Interviewer: The target is the glutathione peroxidase homolog BsaA: MSIYHMKVRTITGKDMTLQPFAGKVLMIVNTASKCGFTSQLKQLQELYDTYQQEGLEILGFPCNQFMNQEPGEEADIQEFCETNYGVTFPMFSKVDVNGKNAHPLFVYLTEHAKGMLGTKAIKWNFTKFIVDRNGEIVGRYSPNTNPKELEDDIVKLLEQ

The starting minibinder is: QYLLERSEEMFDYVFEVMNEEGLDAGARLFERVVRENPELVRPESANLQEVLHLLRQRGQTAAVEAYENR

Modelled complex:
């Protein structure tokens, strides 16, 4: 099954697949509004502003699995992101990323990400996965990696 | 630098302990690292700052005081 057949639900409650994002470079991130890393939303938005027209897409998935740092409802999460960080990249409905009820997208990402960290459980909020234009999961980055540190890698992938 | 990378790895492990064993277990581990491994207690570590943020948020005063009084 390709990543583009994965079913997701937008933060406003609309069902879709990732098919509309085919051919783009994707950054897929589990987010939280009450995390010390939440300021990374600013850097994500800055990358999006800079590279959206060149084919970068950022997909934010709220997740409450790590110390309940995302307890609110989708409307509150959406308002928080928009109001505090000016987020305009796509946000989705809250998901689990680990365990029995993990969303199939995150199961797929952890199973197919290249590198030493690819098969390990997601450990915290703001874990990042990068998908190239062909749908390959080419990178997984720990929460402590700031989004701006990934800019050169993103530019290389955009030039494919 | 080497010490920053090792600090990030240590506090990534604190995340694992919190996920598997709960907040109190993670707080006790954090406190032990502060006391026994001061070379790893680097304020520029993003993982350390997230652990500390959580400990303050949840009222883990003994662990926070261990850090503040180091």
């Amino acid at each position: 099954m390709s990543i583009y057949h994965m079913k997701v639900r937008t933060i406003t409650g609309k069902d879709m697949t990732l098919q509309p994002f085919a051919g783009k470079v994707l950054m897929i991130v589990n987010t939280a509004s009450k995390c010390g890393f939440t300021s990374q939303l600013k850097q994500l938005q800055e990358l999006y502003d800079t590279y959206q027209q060149e084919g970068l897409e950022i997909l934010g998935f709220p997740c409450n699995q790590f110390m309940n740092q995302e307890p609110g409802e989708e409307a509150d999460i959406q308002e928080f992101c928009e109001t505090n960080y000016g987020v305009t990249f796509p946000m989705f409905s809250k998901v689990d990323v680990n365990g029995k009820n993990a969303h199939p997208l995150f199961v797929y990402l952890t199973e197919h990400a290249k590198g030493m960290l690819g098969t390990k459980a997601i450990k915290w909020n703001f874990t990042k996965f990068i998908v190239d234009r062909n749908g390959e999961i080419v990178g997984r980055y720990s929460p402590n990696t700031n989004p701006k540190e990934l800019e050169d890698d993103i530019v290389k992938l955009l030039e494919q | 630098q080497y010490l920053l990378e090792r600090s990030e790895e240590m506090f990534d492990y604190v995340f694992e302990v919190m996920n598997e064993e709960g907040l109190d277990a993670g707080a006790r581990l954090f406190e032990r690292v502060v006391r026994e491994n001061p070379e790893l207690v680097r304020p520029e570590s993003a993982n350390l700052q997230e652990v500390l943020h959580l400990l303050r948020q949840r009222g883990q005063t003994a662990a926070v005081e261990a850090y503040e009084n180091r």

Designer: All structures and binding changes here are computational predictions, not experimental observations.

Interviewer: In binder helix 1, F15 rests against the target's F37 and W124. What does F15L do?

Designer: Predicted binding is essentially unchanged, so the start remains the reference, the design to beat. Leucine keeps W124 but loses F37, and binder N19 loses its hydrogen bond to the target's K123 backbone.

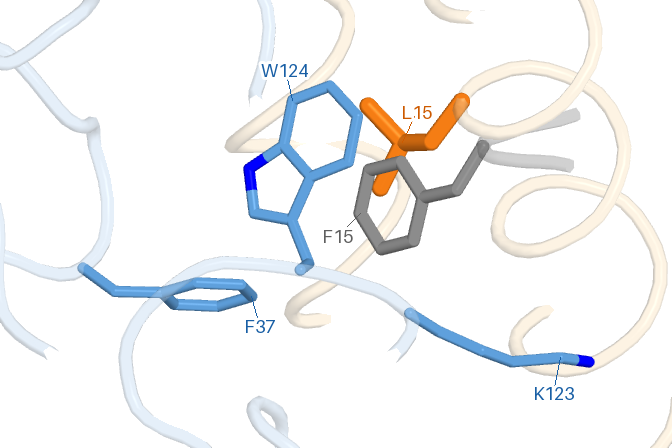
F15L near F37, K123 and W124, with the old side chain gray, the new orange and target residues blue. Dashes in these pictures mark polar contacts in a single prediction; the text goes by what most predictions agree on, which may be fewer bonds.

Interviewer: Binder E50, in helix 3, touches target C35, F37 and W124, and hydrogen-bonds to Q69, W124 and the G36 backbone. How about E50I?

Designer: That mutant is expected to be a far weaker binder, with no reliable placement on the target. Isoleucine's side chain cannot form those bonds, which probably explains it.

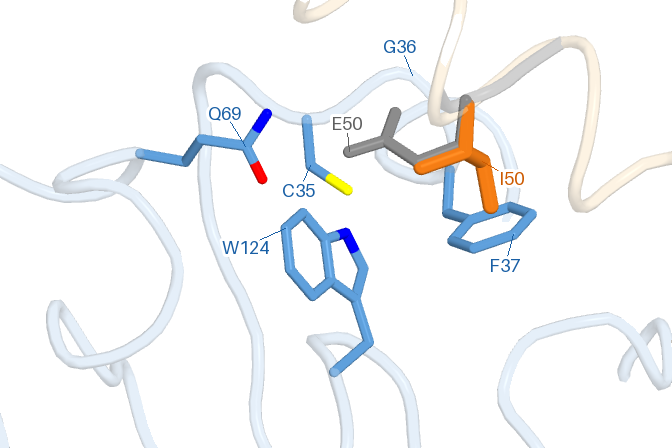
E50I overlaid on the reference pose, near target G36, Q69 and W124.

Interviewer: N47, also in helix 3, touches target N144. What happens with N47F?

Designer: The modelled interface improves, and this becomes the reference. Phenylalanine reaches target F37 and P143 as well as N144, plausibly covering nonpolar surface that asparagine leaves exposed. Binder E8 switches from packing against N144 to hydrogen-bonding with it.

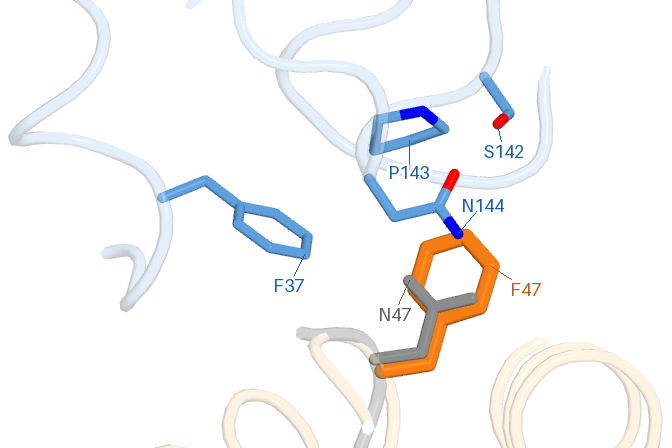
N47F beside target F37, P143 and N144.

Interviewer: H53 in helix 3 hydrogen-bonds to the target's K34 backbone and lies against C35 and G36. And H53V?

Designer: Predicted binding is sharply reduced, and the binder's placement is uncertain. Valine's side chain offers no hydrogen bond and may be too short for this loop.

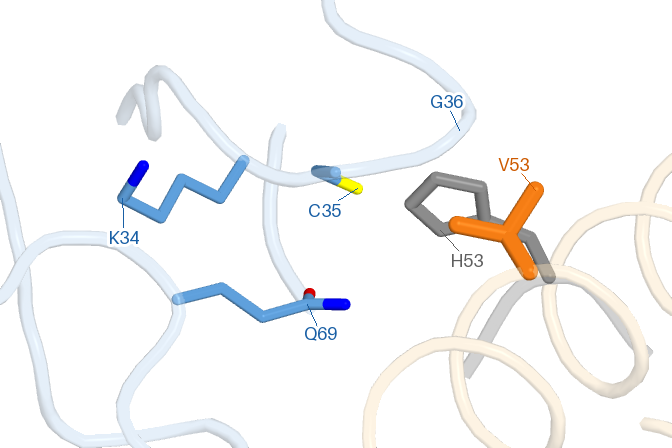
H53V beside target K34, C35 and G36.

Interviewer: What about E50Y, replacing the glutamate bonded to target G36, Q69 and W124?

Designer: It is a much poorer predicted binder, without a dependable bound structure. Tyrosine can hydrogen-bond, but is uncharged and probably too bulky here.

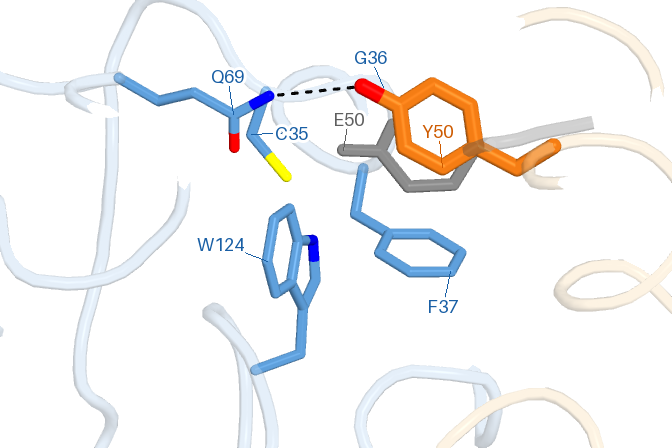
E50Y among target G36, F37, Q69 and W124.

Interviewer: L54 in helix 3 sits against target M67 and W124. How does L54R fare?

Designer: The modelled interface deteriorates badly, leaving no trustworthy arrangement. A long, charged side chain is likely hard to accommodate between these nonpolar neighbours.

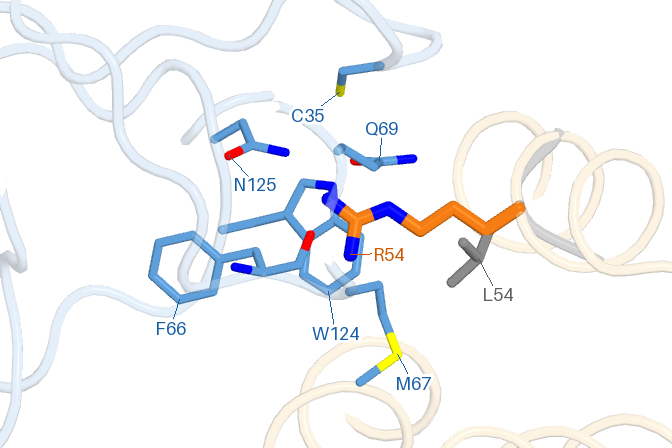
L54R overlaid on the reference pose, near target M67 and W124.

Interviewer: With F47 in place, binder F15 touches only target W124. What does F15L do now?

Designer: Predicted binding is greatly improved, making F15L/N47F the reference. Leucine still meets W124. Binder N19 gains contact with W124 and trades its backbone partner, target K123, for M67. Only N47F distinguishes this from the earlier F15L mutant, so perhaps, once F47 covers target F37, a smaller residue lets helix 1 settle better.

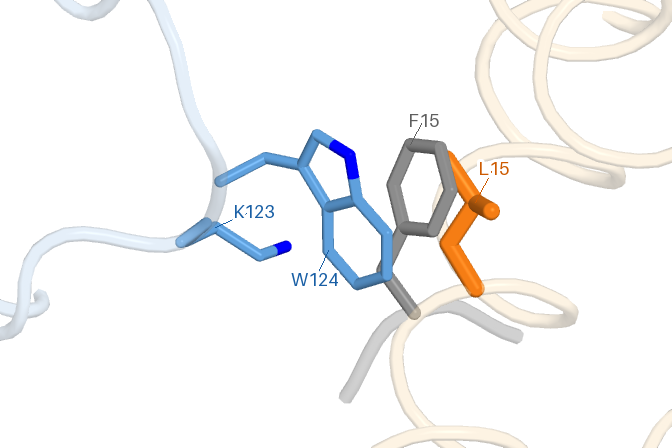
F15L beside target K123 and W124.

Interviewer: And H53R, where histidine meets the target's K34 to G36 loop?

Designer: It is expected to be a much weaker binder. Arginine keeps histidine's contacts, but binder Q57 loses its bond to the K34 backbone, and binder L54 loses touch with target Q69. The longer side chain may disturb its neighbours.

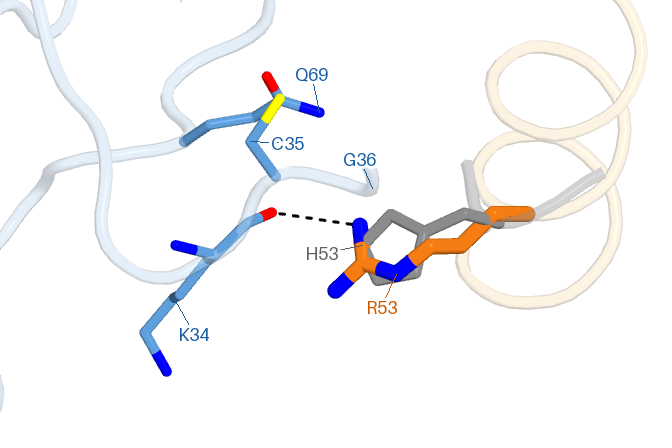
H53R near target K34, C35, G36 and Q69.

Interviewer: E50 still bonds to target G36, Q69 and W124 while touching F37. What about E50L?

Designer: Predicted binding falls steeply, and no convincing complex emerges. As with isoleucine, hydrophobic bulk seems unable to replace the hydrogen bonds.

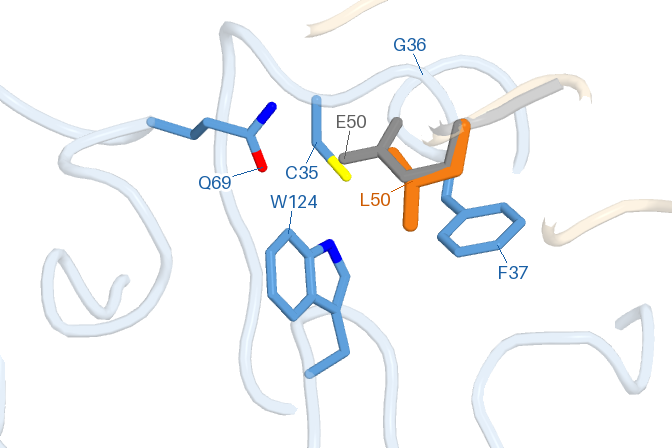
E50L overlaid on the reference pose, near target F37, Q69 and W124.

Interviewer: E50N offers those same partners an amide. What follows?

Designer: This is also a far poorer predicted binder, with its position unresolved. Asparagine is shorter and neutral, suggesting that the site needs glutamate's reach, its charge or both.

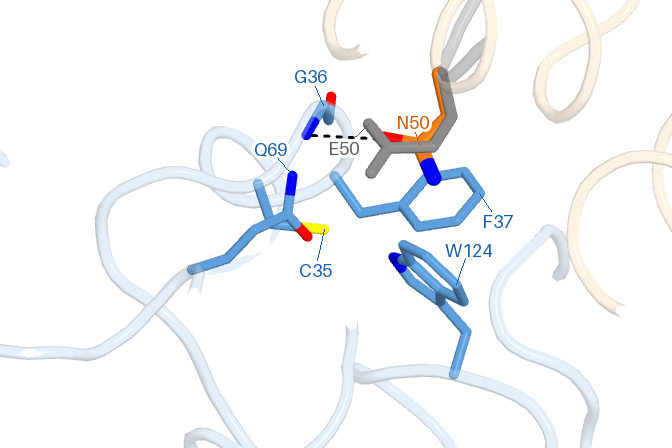
E50N beside target G36, Q69 and W124.

Interviewer: Binder F47 covers target F37, P143 and N144. What does F47R give?

Designer: A severe deterioration of the modelled interface, with contacts too uncertain to describe. Arginine presumably suits this largely nonpolar patch poorly.

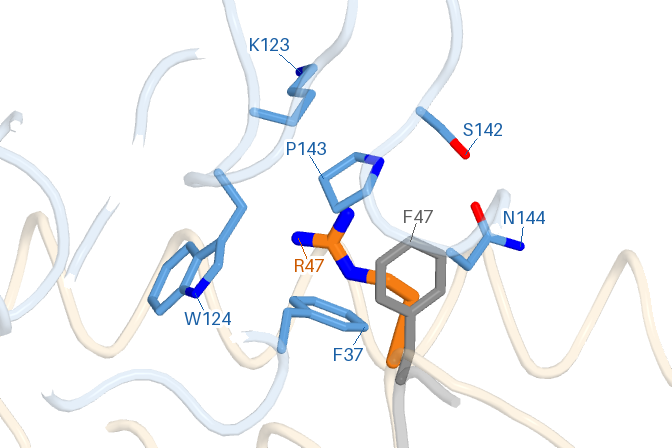
F47R near target F37, P143 and N144.

Interviewer: R58 in helix 3 hydrogen-bonds to the target's M67 backbone. How about R58E?

Designer: Predicted binding is reduced. Glutamate makes no lasting target contact, probably because it cannot donate a hydrogen bond to a backbone carbonyl. Binder E8 also loses its packing against target N144.

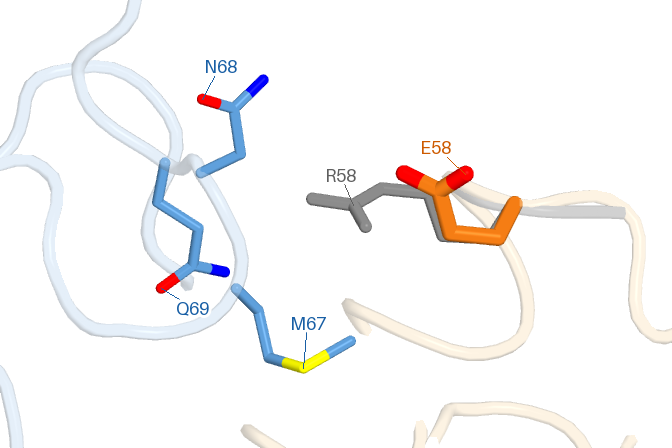
R58E beside target M67, N68 and Q69.

Interviewer: Binder L54 now touches target M67, Q69 and W124. And L54T?

Designer: Predicted binding stays about level, so the reference keeps leucine. Threonine retains M67, loses W124 and hydrogen-bonds to Q69. Binder H53 and Q57 gain bonds to target G36 and Q69 respectively, perhaps offsetting contacts lost by binder E8 and N19.

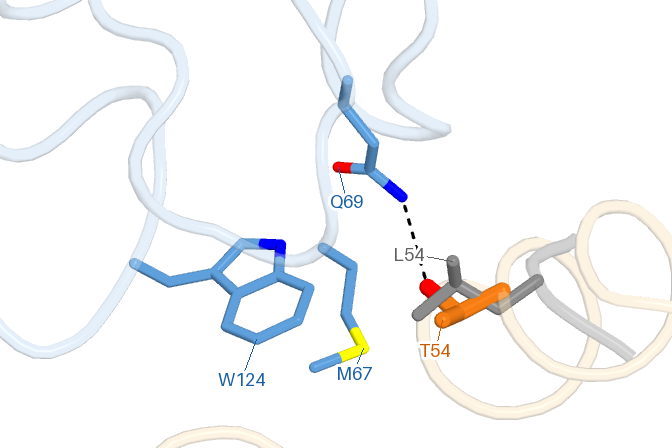
L54T among target M67, Q69 and W124.

Interviewer: Binder L15 leans on target W124. What happens with L15V?

Designer: The mutant is expected to bind far more weakly. Valine still touches W124, while binder L54 loses target Q69. Shorter reach may matter, but the contacts hardly explain so large a drop.

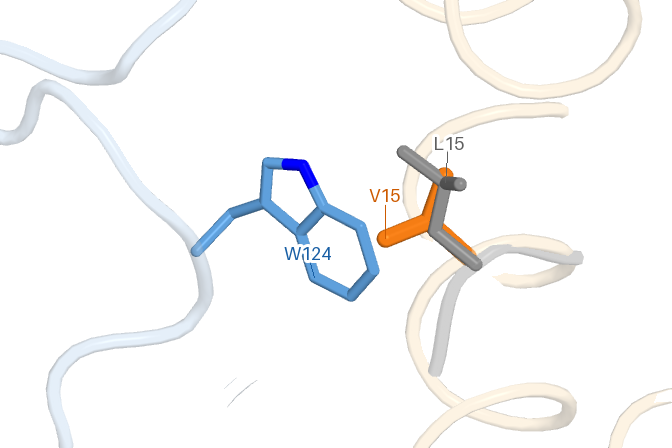
L15V beside target W124.

Interviewer: Binder N69, in helix 4, has no persistent target contact. What about N69R?

Designer: Predicted binding is about the same, and the substitution is not kept. Arginine finds no steady partner either, apparently lying outside the interface.

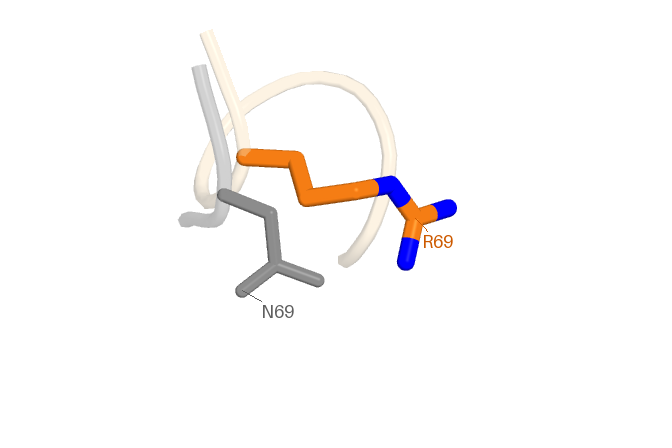
N69R, with no target residue close enough to draw.

Interviewer: D12 in helix 1 forms a salt bridge with target K123. How does D12L fare?

Designer: It is a better predicted binder, so D12L/F15L/N47F becomes the reference. Leucine lies against K123, and binder N19 gains a hydrogen bond to the target's Q65 backbone. Packing along lysine's hydrocarbon stem may be worth more here than pairing with its charge.

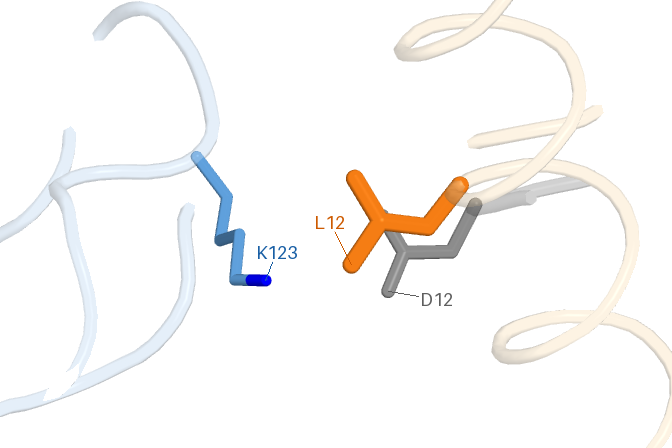
D12L beside target K123.

Interviewer: What about L54V, where leucine meets target M67, Q69 and W124?

Designer: The modelled interface is about as good, and the reference stands. Valine keeps M67 and W124 but not Q69. Binder E16 gains packing against target K123, while binder M18 loses M67. A smaller nonpolar residue seems adequate.

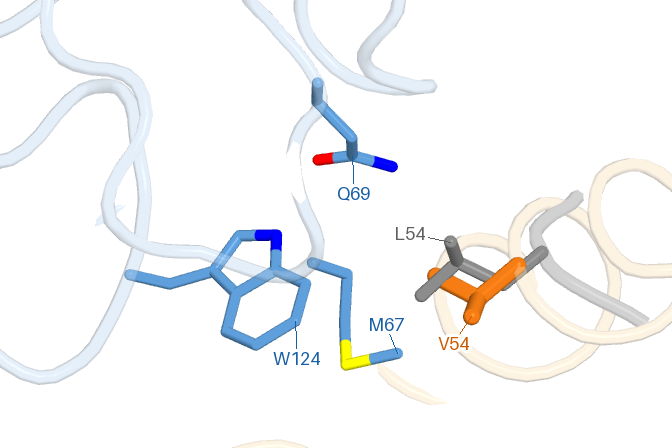
L54V among target M67, Q69 and W124.

Interviewer: And H53E, replacing the histidine against target K34, C35 and G36?

Designer: Predicted binding is reduced. Glutamate only grazes G36, and neither it nor binder Q57 bonds to the K34 backbone. That loop probably needs a hydrogen-bond donor.

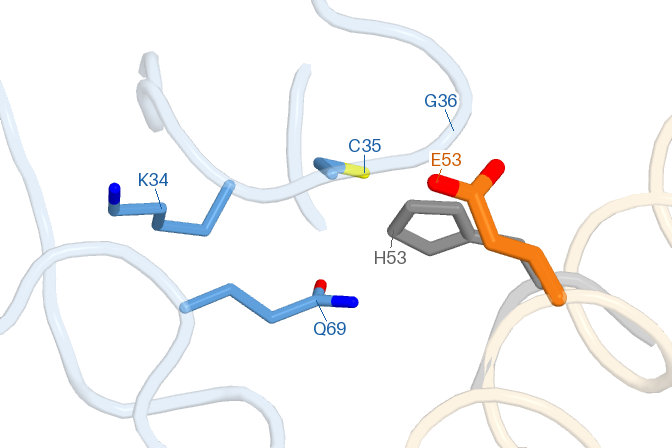
H53E near target K34, C35 and G36.

Interviewer: Which design comes out best overall?

Designer: D12L/F15L/N47F, expected to be a far stronger binder than the start, with a confidently modelled interface: QYLLERSEEMFLYVLEVMNEEGLDAGARLFERVVRENPELVRPESAFLQEVLHLLRQRGQTAAVEAYENR

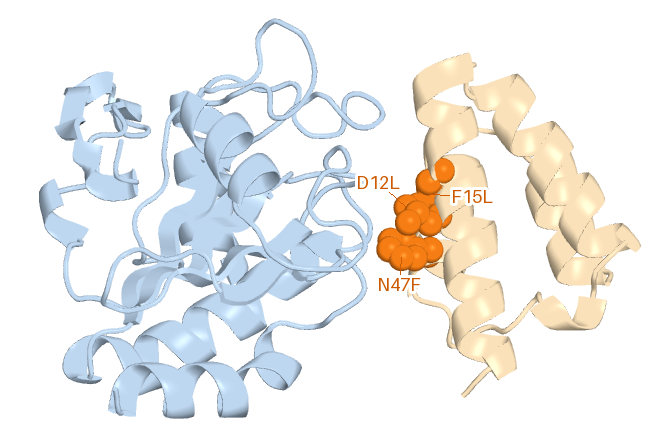
The final complex, with the target pale blue, the binder pale orange and the D12L/F15L/N47F side chains as orange spheres.

Interviewer: What does this target want from a binder?

Designer: The predictions favor precise polar contacts flanked by hydrophobic packing. On helix 3, they favor E50 for bonding to target G36, Q69 and W124, H53 for the K34 loop, and R58 for the M67 backbone. Phenylalanine at binder position 47 suits the target's F37 and P143. On helix 1, leucine is preferred at 12, against target K123, and at 15, against target W124, although the latter gain appears only alongside F47. Binder position 54 accepts leucine, valine or threonine.

The predictions argue against replacing binder E50 or H53, putting arginine at 47 or 54, shortening 15 to valine, or reversing the charge at 58.